# Mutating a nanobody against ubiquitin carboxyl-terminal hydrolase 7

The surface covered by this nanobody on ubiquitin carboxyl-terminal hydrolase 7 (USP7) consisted mostly of loops, bordered by a helix and a short stretch of strand. It offered exposed aromatic rings, acidic side chains and free backbone groups. All structures and outcomes described here were computed, and none was tested experimentally.

Target sequence: MTVPFFDCSDLFHRVDVTFCDKTIPTDAGFTIELSLKMNYDQMAHAVAQRLNTDPYLLQFFKTTNYRDGPGAALRCTYEGTLRELLVPVKARQPKKIYYQQVDFSSTV

Starting nanobody: QVQLVETGGGLVQAGGSLRLSCVASGGTSSIGIMGWFRQAPGKERDFVAGISIRYGTTYYQDSVKGRFTISRDNAKNTVYLQMNSLKPEDTAVYYCKALMRDLGPTPEYYNVWGRGTLVTVSS

Backbone model:
């Protein structure tokens, strides 16, 4: 594994993360600067603010390294940090997380 | 197994007020959002208002904004719908809904509904 010795974002604990809608296959998404120390709730709240929705209505999905697409669903009980969620992605690849929205106003 | 029980329905004259209550029981720690829907005779069940249990964020159907207020009392596992300036068009069975998130290996959302409470607004 040949990762650069220093990543400036690590020194400041900030990282740009691109969030892509899982239901839109070519979604360019949107990018938010986040802290690598954030927990699940903090990340969900930041994304919900950007989308003008509720954090509970968002599902997140890990990015698969070999396909660059949505992988396994991230449980809302995830106890790790954003850093741990992003580590499997190669240093030169964009930091991506996929999401899906749920509509409370739906009866189904 | 969460259960929802609505109370507070009844007959009221136009311009009047009612307060609906929805009490949740059972495994309530998994409830993320609660809210109200209503179904008038011959119509589909429509969204009225919702509230995030954790964050307190409120959501309203446009037709009830300014007249209805949703609120919560987390200590009592209760959500309220204060309905003011009632109109005959508000006549419906009002249903409480809780949105649950399954915490299993594949998280999924599912709805829990109450049995409903009838609100009749006379002209």
């Amino acid at each position: 594994m040949t990762v650069p010795f220093f990543d400036c974002s690590d020194l400041f604990h900030r990282v740009d993360v691109t969030f892509c809608d899982k239901t839109i296959p070519t979604d360019a998404g949107f990018t938010i600067e986040l802290s690598l120390k954030m927990n699940y709730d903090q990340m969900a709240h930041a994304v919900a603010q950007r989308l003008n929705t509720d954090p509970y209505l968002l599902q997140f999905f890990k990015t698969t390294n070999y396909r660059d697409g949505p992988g396994a669903a991230l449980r809302c009980t995830y106890e790790g940090t954003l850093r741990e969620l992003l580590v499997p992605v190669k240093a030169r690849q964009p930091k991506k997380i996929y999401y899906q929205q749920v509509d409370f106003s739906s009866t189904v | 197994q969460v259960q929802l029980v609505e109370t507070g329905g009844g007959l009221v004259q136009a311009g009047g007020s009612l307060r609906l209550s929805c009490v949740a029981s059972g495994g309530t720690s998994s409830i993320g959002i609660m809210g109200w829907f209503r179904q008038a005779p011959g119509k589909e069940r429509d969204f009225v208002a919702g509230i995030s249990i954790r964050y307190g964020t409120t959501y309203y159907q446009d037709s009830v904004k300014g007249r209805f207020t949703i609120s919560r009392d987390n200590a009592k596992n209760t959500v309220y719908l204060q309905m003011n300036s009632l109109k005959p068009e508000d006549t419906a069975v009002y249903y409480c809904k809780a949105l649950m998130r399954d915490l299993g290996p594949t998280p999924e959302y599912y709805n829990v509904w109450g049995r409903g409470t009838l609100v009749t607004v006379s002209s």

Residues are numbered sequentially along each chain, without an antibody numbering scheme. Initially, the binder's CDR1 and CDR2 met the target loop from D54 to L57, while CDR3 reached across target Y56 toward R75. Binder I33, K97 and L99, with framework residues F37 and F47, surrounded target F104. Each candidate was made from, and compared with, the best design so far, called the parent.

## L103G

Variant L103G behaved in the prediction as a binder equivalent to the parent. The CDR3 leucine had rested against target T77, whereas glycine made a backbone hydrogen bond to target R75. Either the exchange was even or neither contact mattered much. The parent was kept.

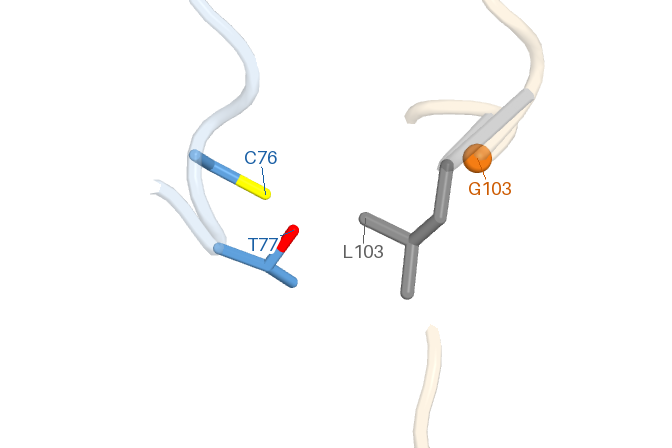
L103G near target C76 and T77, with the old side chain in gray, the new in orange and target residues in blue. The close-ups each come from a single predicted structure, whose polar contacts are dashed; only those that persist from model to model count as bonds in the text.

## T57Y

The T57Y variant looked like a better binder than the parent in the model. In CDR2, threonine had only grazed target D54. Tyrosine reached target H45, hydrogen-bonded to it and lay against both H45 and P55. Its long, hydroxyl-tipped ring probably bridged a gap that threonine could not, outweighing a lost contact between binder P107 and target R75. This candidate became the parent.

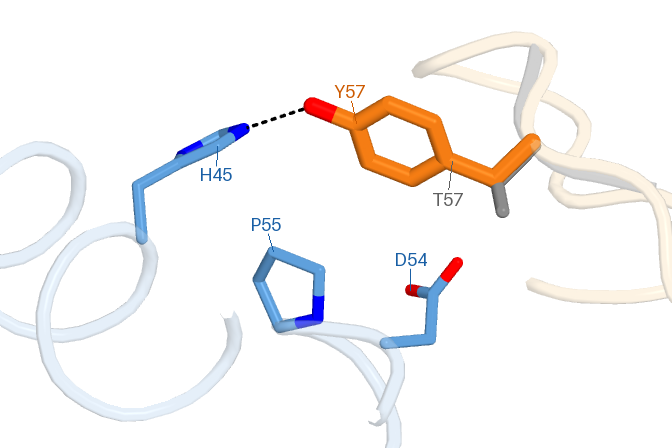
T57Y with target H45, D54 and P55.

## Y55V

With Y55V, predicted affinity fell sharply. This CDR2 tyrosine had hydrogen-bonded to target D41 and pressed against H45 and P55, but the short, nonpolar valine merely brushed target D54. Binder Y57 also lost its hold on target H45, suggesting that the neighboring tyrosines worked together. The mutation was discarded.

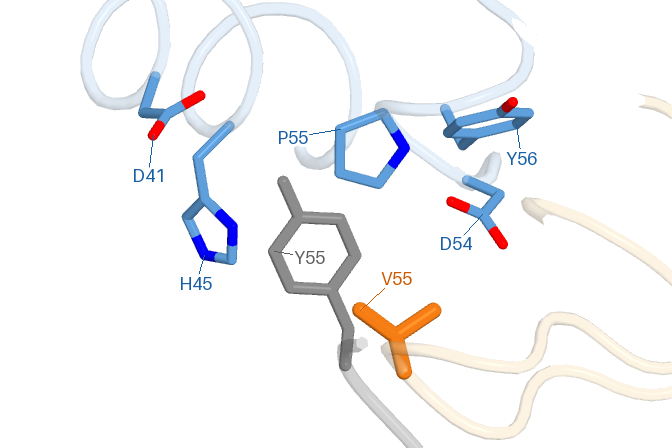
Y55V with target D41, H45, D54, P55 and Y56.

## Y109V

Variant Y109V was predicted to be a severely compromised binder. The CDR3 tyrosine had hydrogen-bonded to the backbone of target Y56 while fitting against Y56, Q59 and V102. Valine retained only the V102 contact. A small hydrophobic group apparently could not replace a ring that both filled the space and delivered a hydroxyl to the backbone. Y109 stayed.

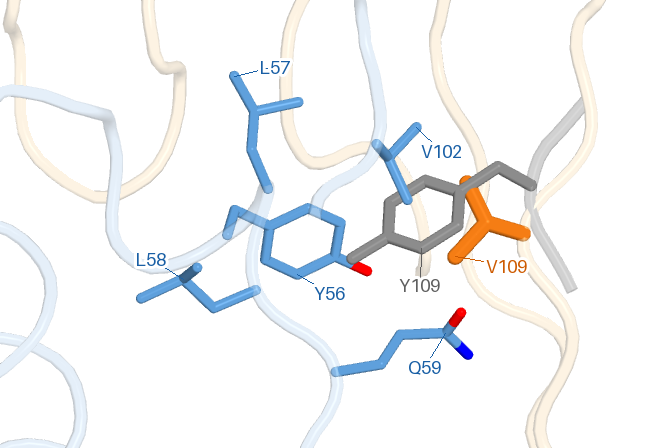
Y109V with target Y56, L57, L58, Q59 and V102.

## N111F

The N111F variant looked like a weaker binder than the parent in the prediction. Asparagine, late in CDR3, had hydrogen-bonded to the backbone of target V108. Phenylalanine instead leaned on target V102 and F104, and binder Y109 lost its packing against target Y56. Despite new contacts elsewhere, the ring may have cost more in hydrogen bonding and crowding than it returned. It was not retained.

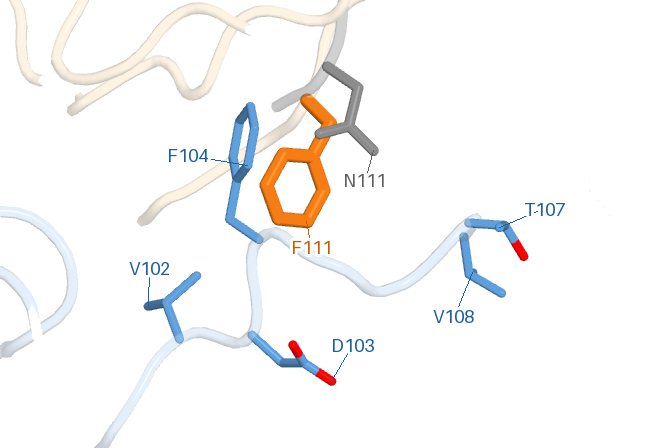
N111F with target V102, D103, F104, T107 and V108.

## G32P + G104R + P107A

The combination G32P + G104R + P107A lowered the predicted affinity. In CDR1, proline made fuller contact with target Y56 than glycine had. In CDR3, arginine found no steady partner where glycine had skimmed target R75, and alanine lost the backbone hydrogen bond from binder P107 to target Q59. Binder Y57 also left target H45 and P55. Changing glycines and prolines may have reshaped the loops, but no single mutation could be blamed. The parent was kept.

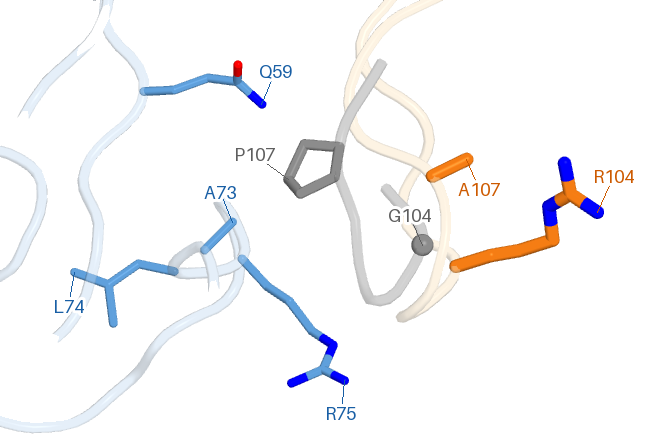
P107A and G104R with target Q59, A73, L74 and R75.

## I31G + Y55Q + R101N

Variant I31G + Y55Q + R101N was modelled as a far poorer binder and could not be placed reliably on the target. In the parent, CDR1 residue I31 had lightly touched target Y56, Y55 had engaged target D41, H45 and P55, and CDR3 residue R101 had hydrogen-bonded to target Y56 and contacted C76. Losing the Y55 ring was a plausible cause, given Y55V, although the other mutations could have contributed. All were discarded.

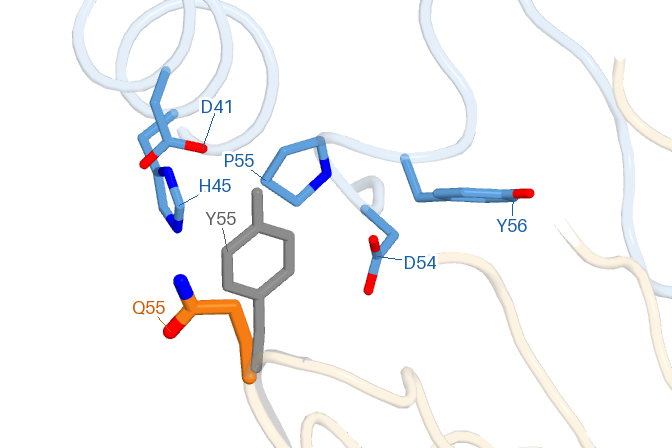
Y55Q, with the variant laid onto the parent's pose, beside target D41, H45, D54, P55 and Y56.

## Y109T

The Y109T variant looked much worse than the parent in the model. Threonine made only glancing contact with target Q59 and V102 and lost the hydrogen bond to the target Y56 backbone. Together with Y109V, this suggested that the position needed tyrosine's reach and bulk, since a hydroxyl on a short side chain was no substitute. Y109 again stayed.

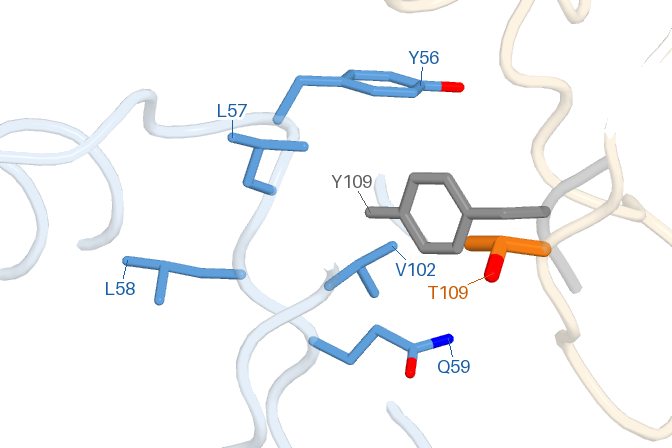
Y109T with target Y56, L57, L58, Q59 and V102.

## S30K + Y55L + Y59F

Under S30K + Y55L + Y59F, predicted affinity dropped steeply, and the model found no dependable binding position. The parent's S30, in CDR1, had made a backbone hydrogen bond to target Y56. In CDR2, Y55 and Y59 had hydrogen-bonded to target D41 and D54, respectively, which leucine and phenylalanine side chains cannot do. The result again pointed toward Y55 without isolating it, and the candidate was dropped.

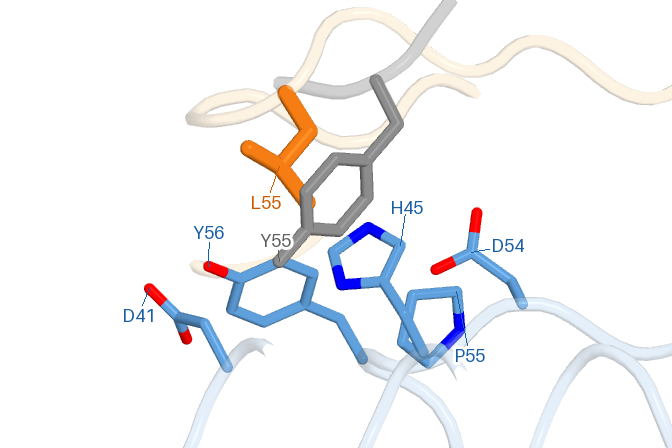
Y55L with target D41, H45, D54, P55 and Y56.

## R54G

Variant R54G behaved as a compromised binder in the prediction. The CDR2 arginine had formed a salt bridge with target D41, while glycine made no lasting contact. Lost charge pairing was the simplest explanation, though glycine may also have loosened the loop. The parent was kept.

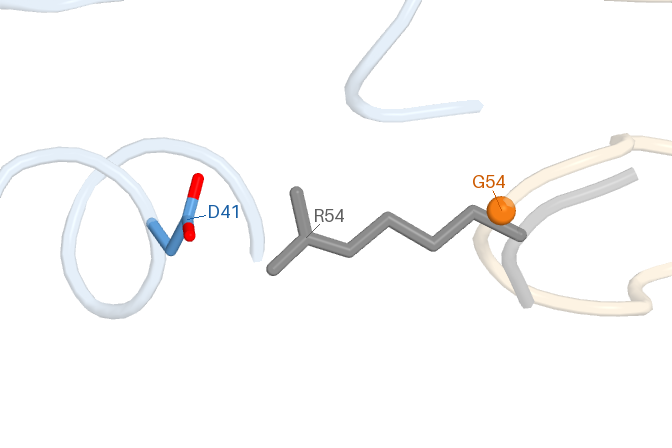
R54G with target D41.

## I31M

The I31M variant looked neither better nor worse than the parent in the model. Isoleucine and methionine both sat at the fringe of target Y56, so this hydrophobic exchange in CDR1 probably had little to act on. It was not carried forward.

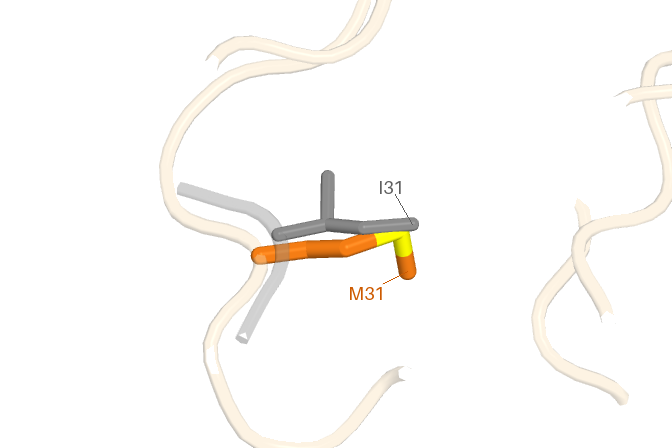
I31M, with no target residue close enough to be drawn.

## S52N

With S52N, predicted affinity rose greatly. The CDR2 serine had already hydrogen-bonded to target D54. Asparagine preserved that bond and added close packing against the same residue, although binder Y55 lost contact with target P55. The larger amide probably fitted the aspartate more snugly, but this modest change did not fully explain so large a gain. The candidate became the parent.

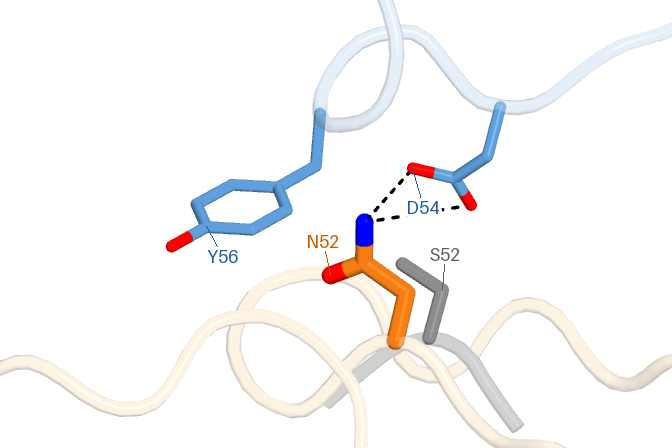
S52N with target D54 and Y56.

## Y59R

Variant Y59R was predicted to bind about as well as the parent. Tyrosine had touched and hydrogen-bonded to target D54, whereas arginine hydrogen-bonded to the backbone of the target's own N52. One polar contact seemingly replaced another, and the added positive charge formed no salt bridge. The parent was kept.

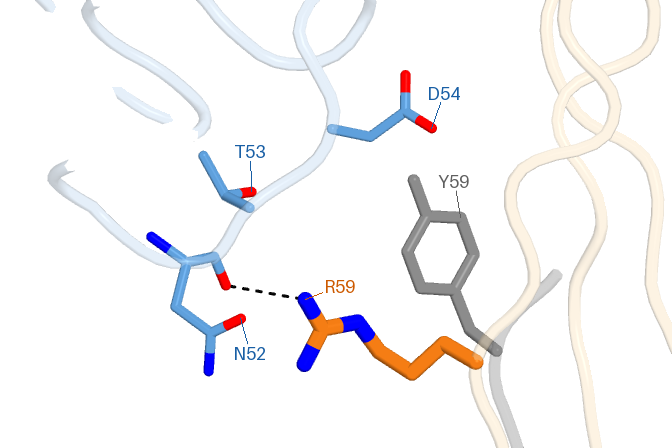
Y59R with target N52, T53 and D54.

## G50R + R54K + T106S

The G50R + R54K + T106S variant looked like a better binder than the parent in the prediction. In CDR2, G50 had scarcely reached target F104, but arginine formed a salt bridge with target D54 and lay along L57 and F104. Binder R54 had no steady contact in this parent, while lysine paired with target D41 and touched Y56. In CDR3, serine grazed target R75 where threonine had lacked a stable partner.

Binder Y59 gave up target D54, and binder L99 shifted from target Y56 to V102. Pairing the acidic residues plausibly drove the gain, though no mutation was tested alone. All three entered the new parent.

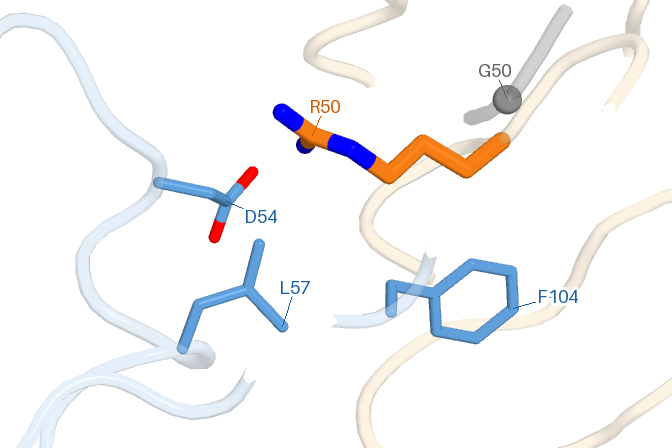
G50R with target D54, L57 and F104.

## N52G + D102Y + P105F

The combination N52G + D102Y + P105F greatly reduced the predicted affinity. Glycine lost binder N52's hydrogen bond to target D54 and its packing against D54 and Y56, and binder R50's salt bridge disappeared too. In CDR3, tyrosine found no steady partner where D102 had brushed target C76, while phenylalanine preserved P105's backbone hydrogen bond to target R75. Given S52N, losing the asparagine was the likeliest cause, though it was not isolated. The parent was kept.

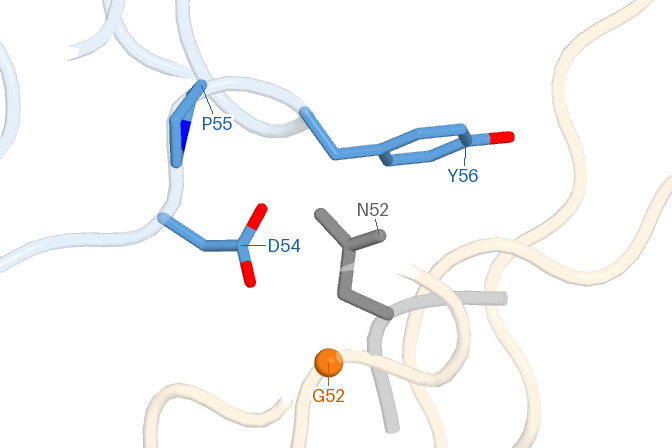
N52G with target D54, P55 and Y56.

## G35S

Variant G35S was modelled as a weaker binder. The CDR1 glycine had lain just within reach of target F104, and serine made no steady target contact. Binder R50 lost its salt bridge to target D54, and binder F37 and F47 lost contact with target T107 and S105, respectively. Although CDR3 regained contacts with target Y56, even this small side chain may have displaced its neighbors. G35 stayed.

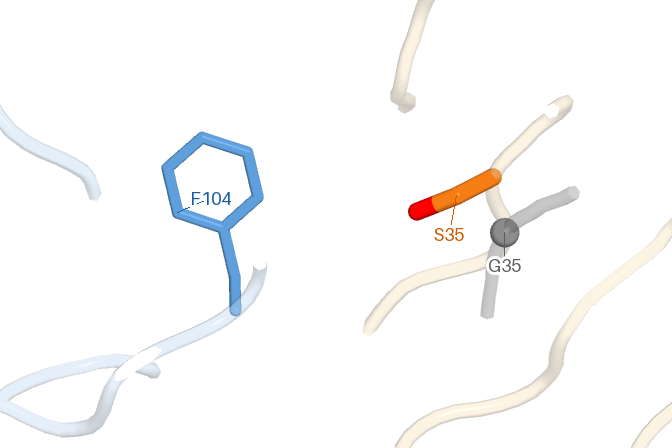
G35S with target F104.

## The resulting design

The best design carried G50R + S52N + R54K + T57Y + T106S. It was predicted to bind far better than the starting nanobody, with a confidently modelled interface.

Final sequence: QVQLVETGGGLVQAGGSLRLSCVASGGTSSIGIMGWFRQAPGKERDFVARINIKYGYTYYQDSVKGRFTISRDNAKNTVYLQMNSLKPEDTAVYYCKALMRDLGPSPEYYNVWGRGTLVTVSS

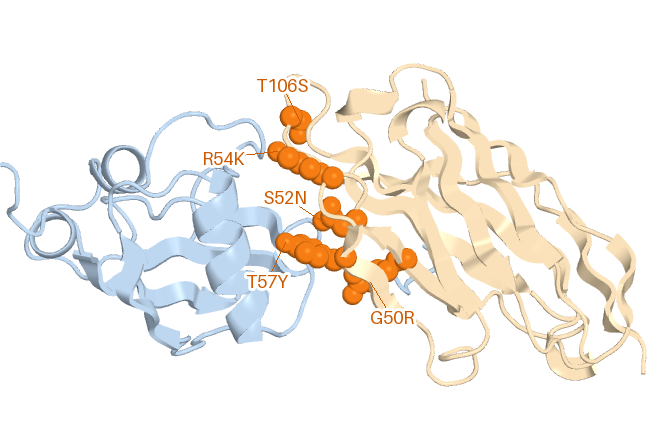
The final complex, with the target in pale blue, the binder in pale orange and side chains that differ from the start as orange spheres.

## What the target wants from a binder

The predictions favored a CDR2 matched to the target's acidic residues, with asparagine at binder position 52 against target D54 and, as part of a combined change, R50 and K54 pairing with target D54 and D41. They also favored tyrosines at binder positions 55, 57 and 109, where a ring could pack while its hydroxyl reached target D41, H45 and the backbone around Y56 to L58, respectively. Binder I33, F37, F47, K97 and L99 enclosed target F104, although their importance was not tested by mutation.

Binder positions 31, 59 and 103 tolerated the single substitutions tried. The predictions argued against shortening Y55 or Y109, removing the basic side chain at position 54, replacing polar N111 with a hydrophobic ring, or adding a side chain at G35.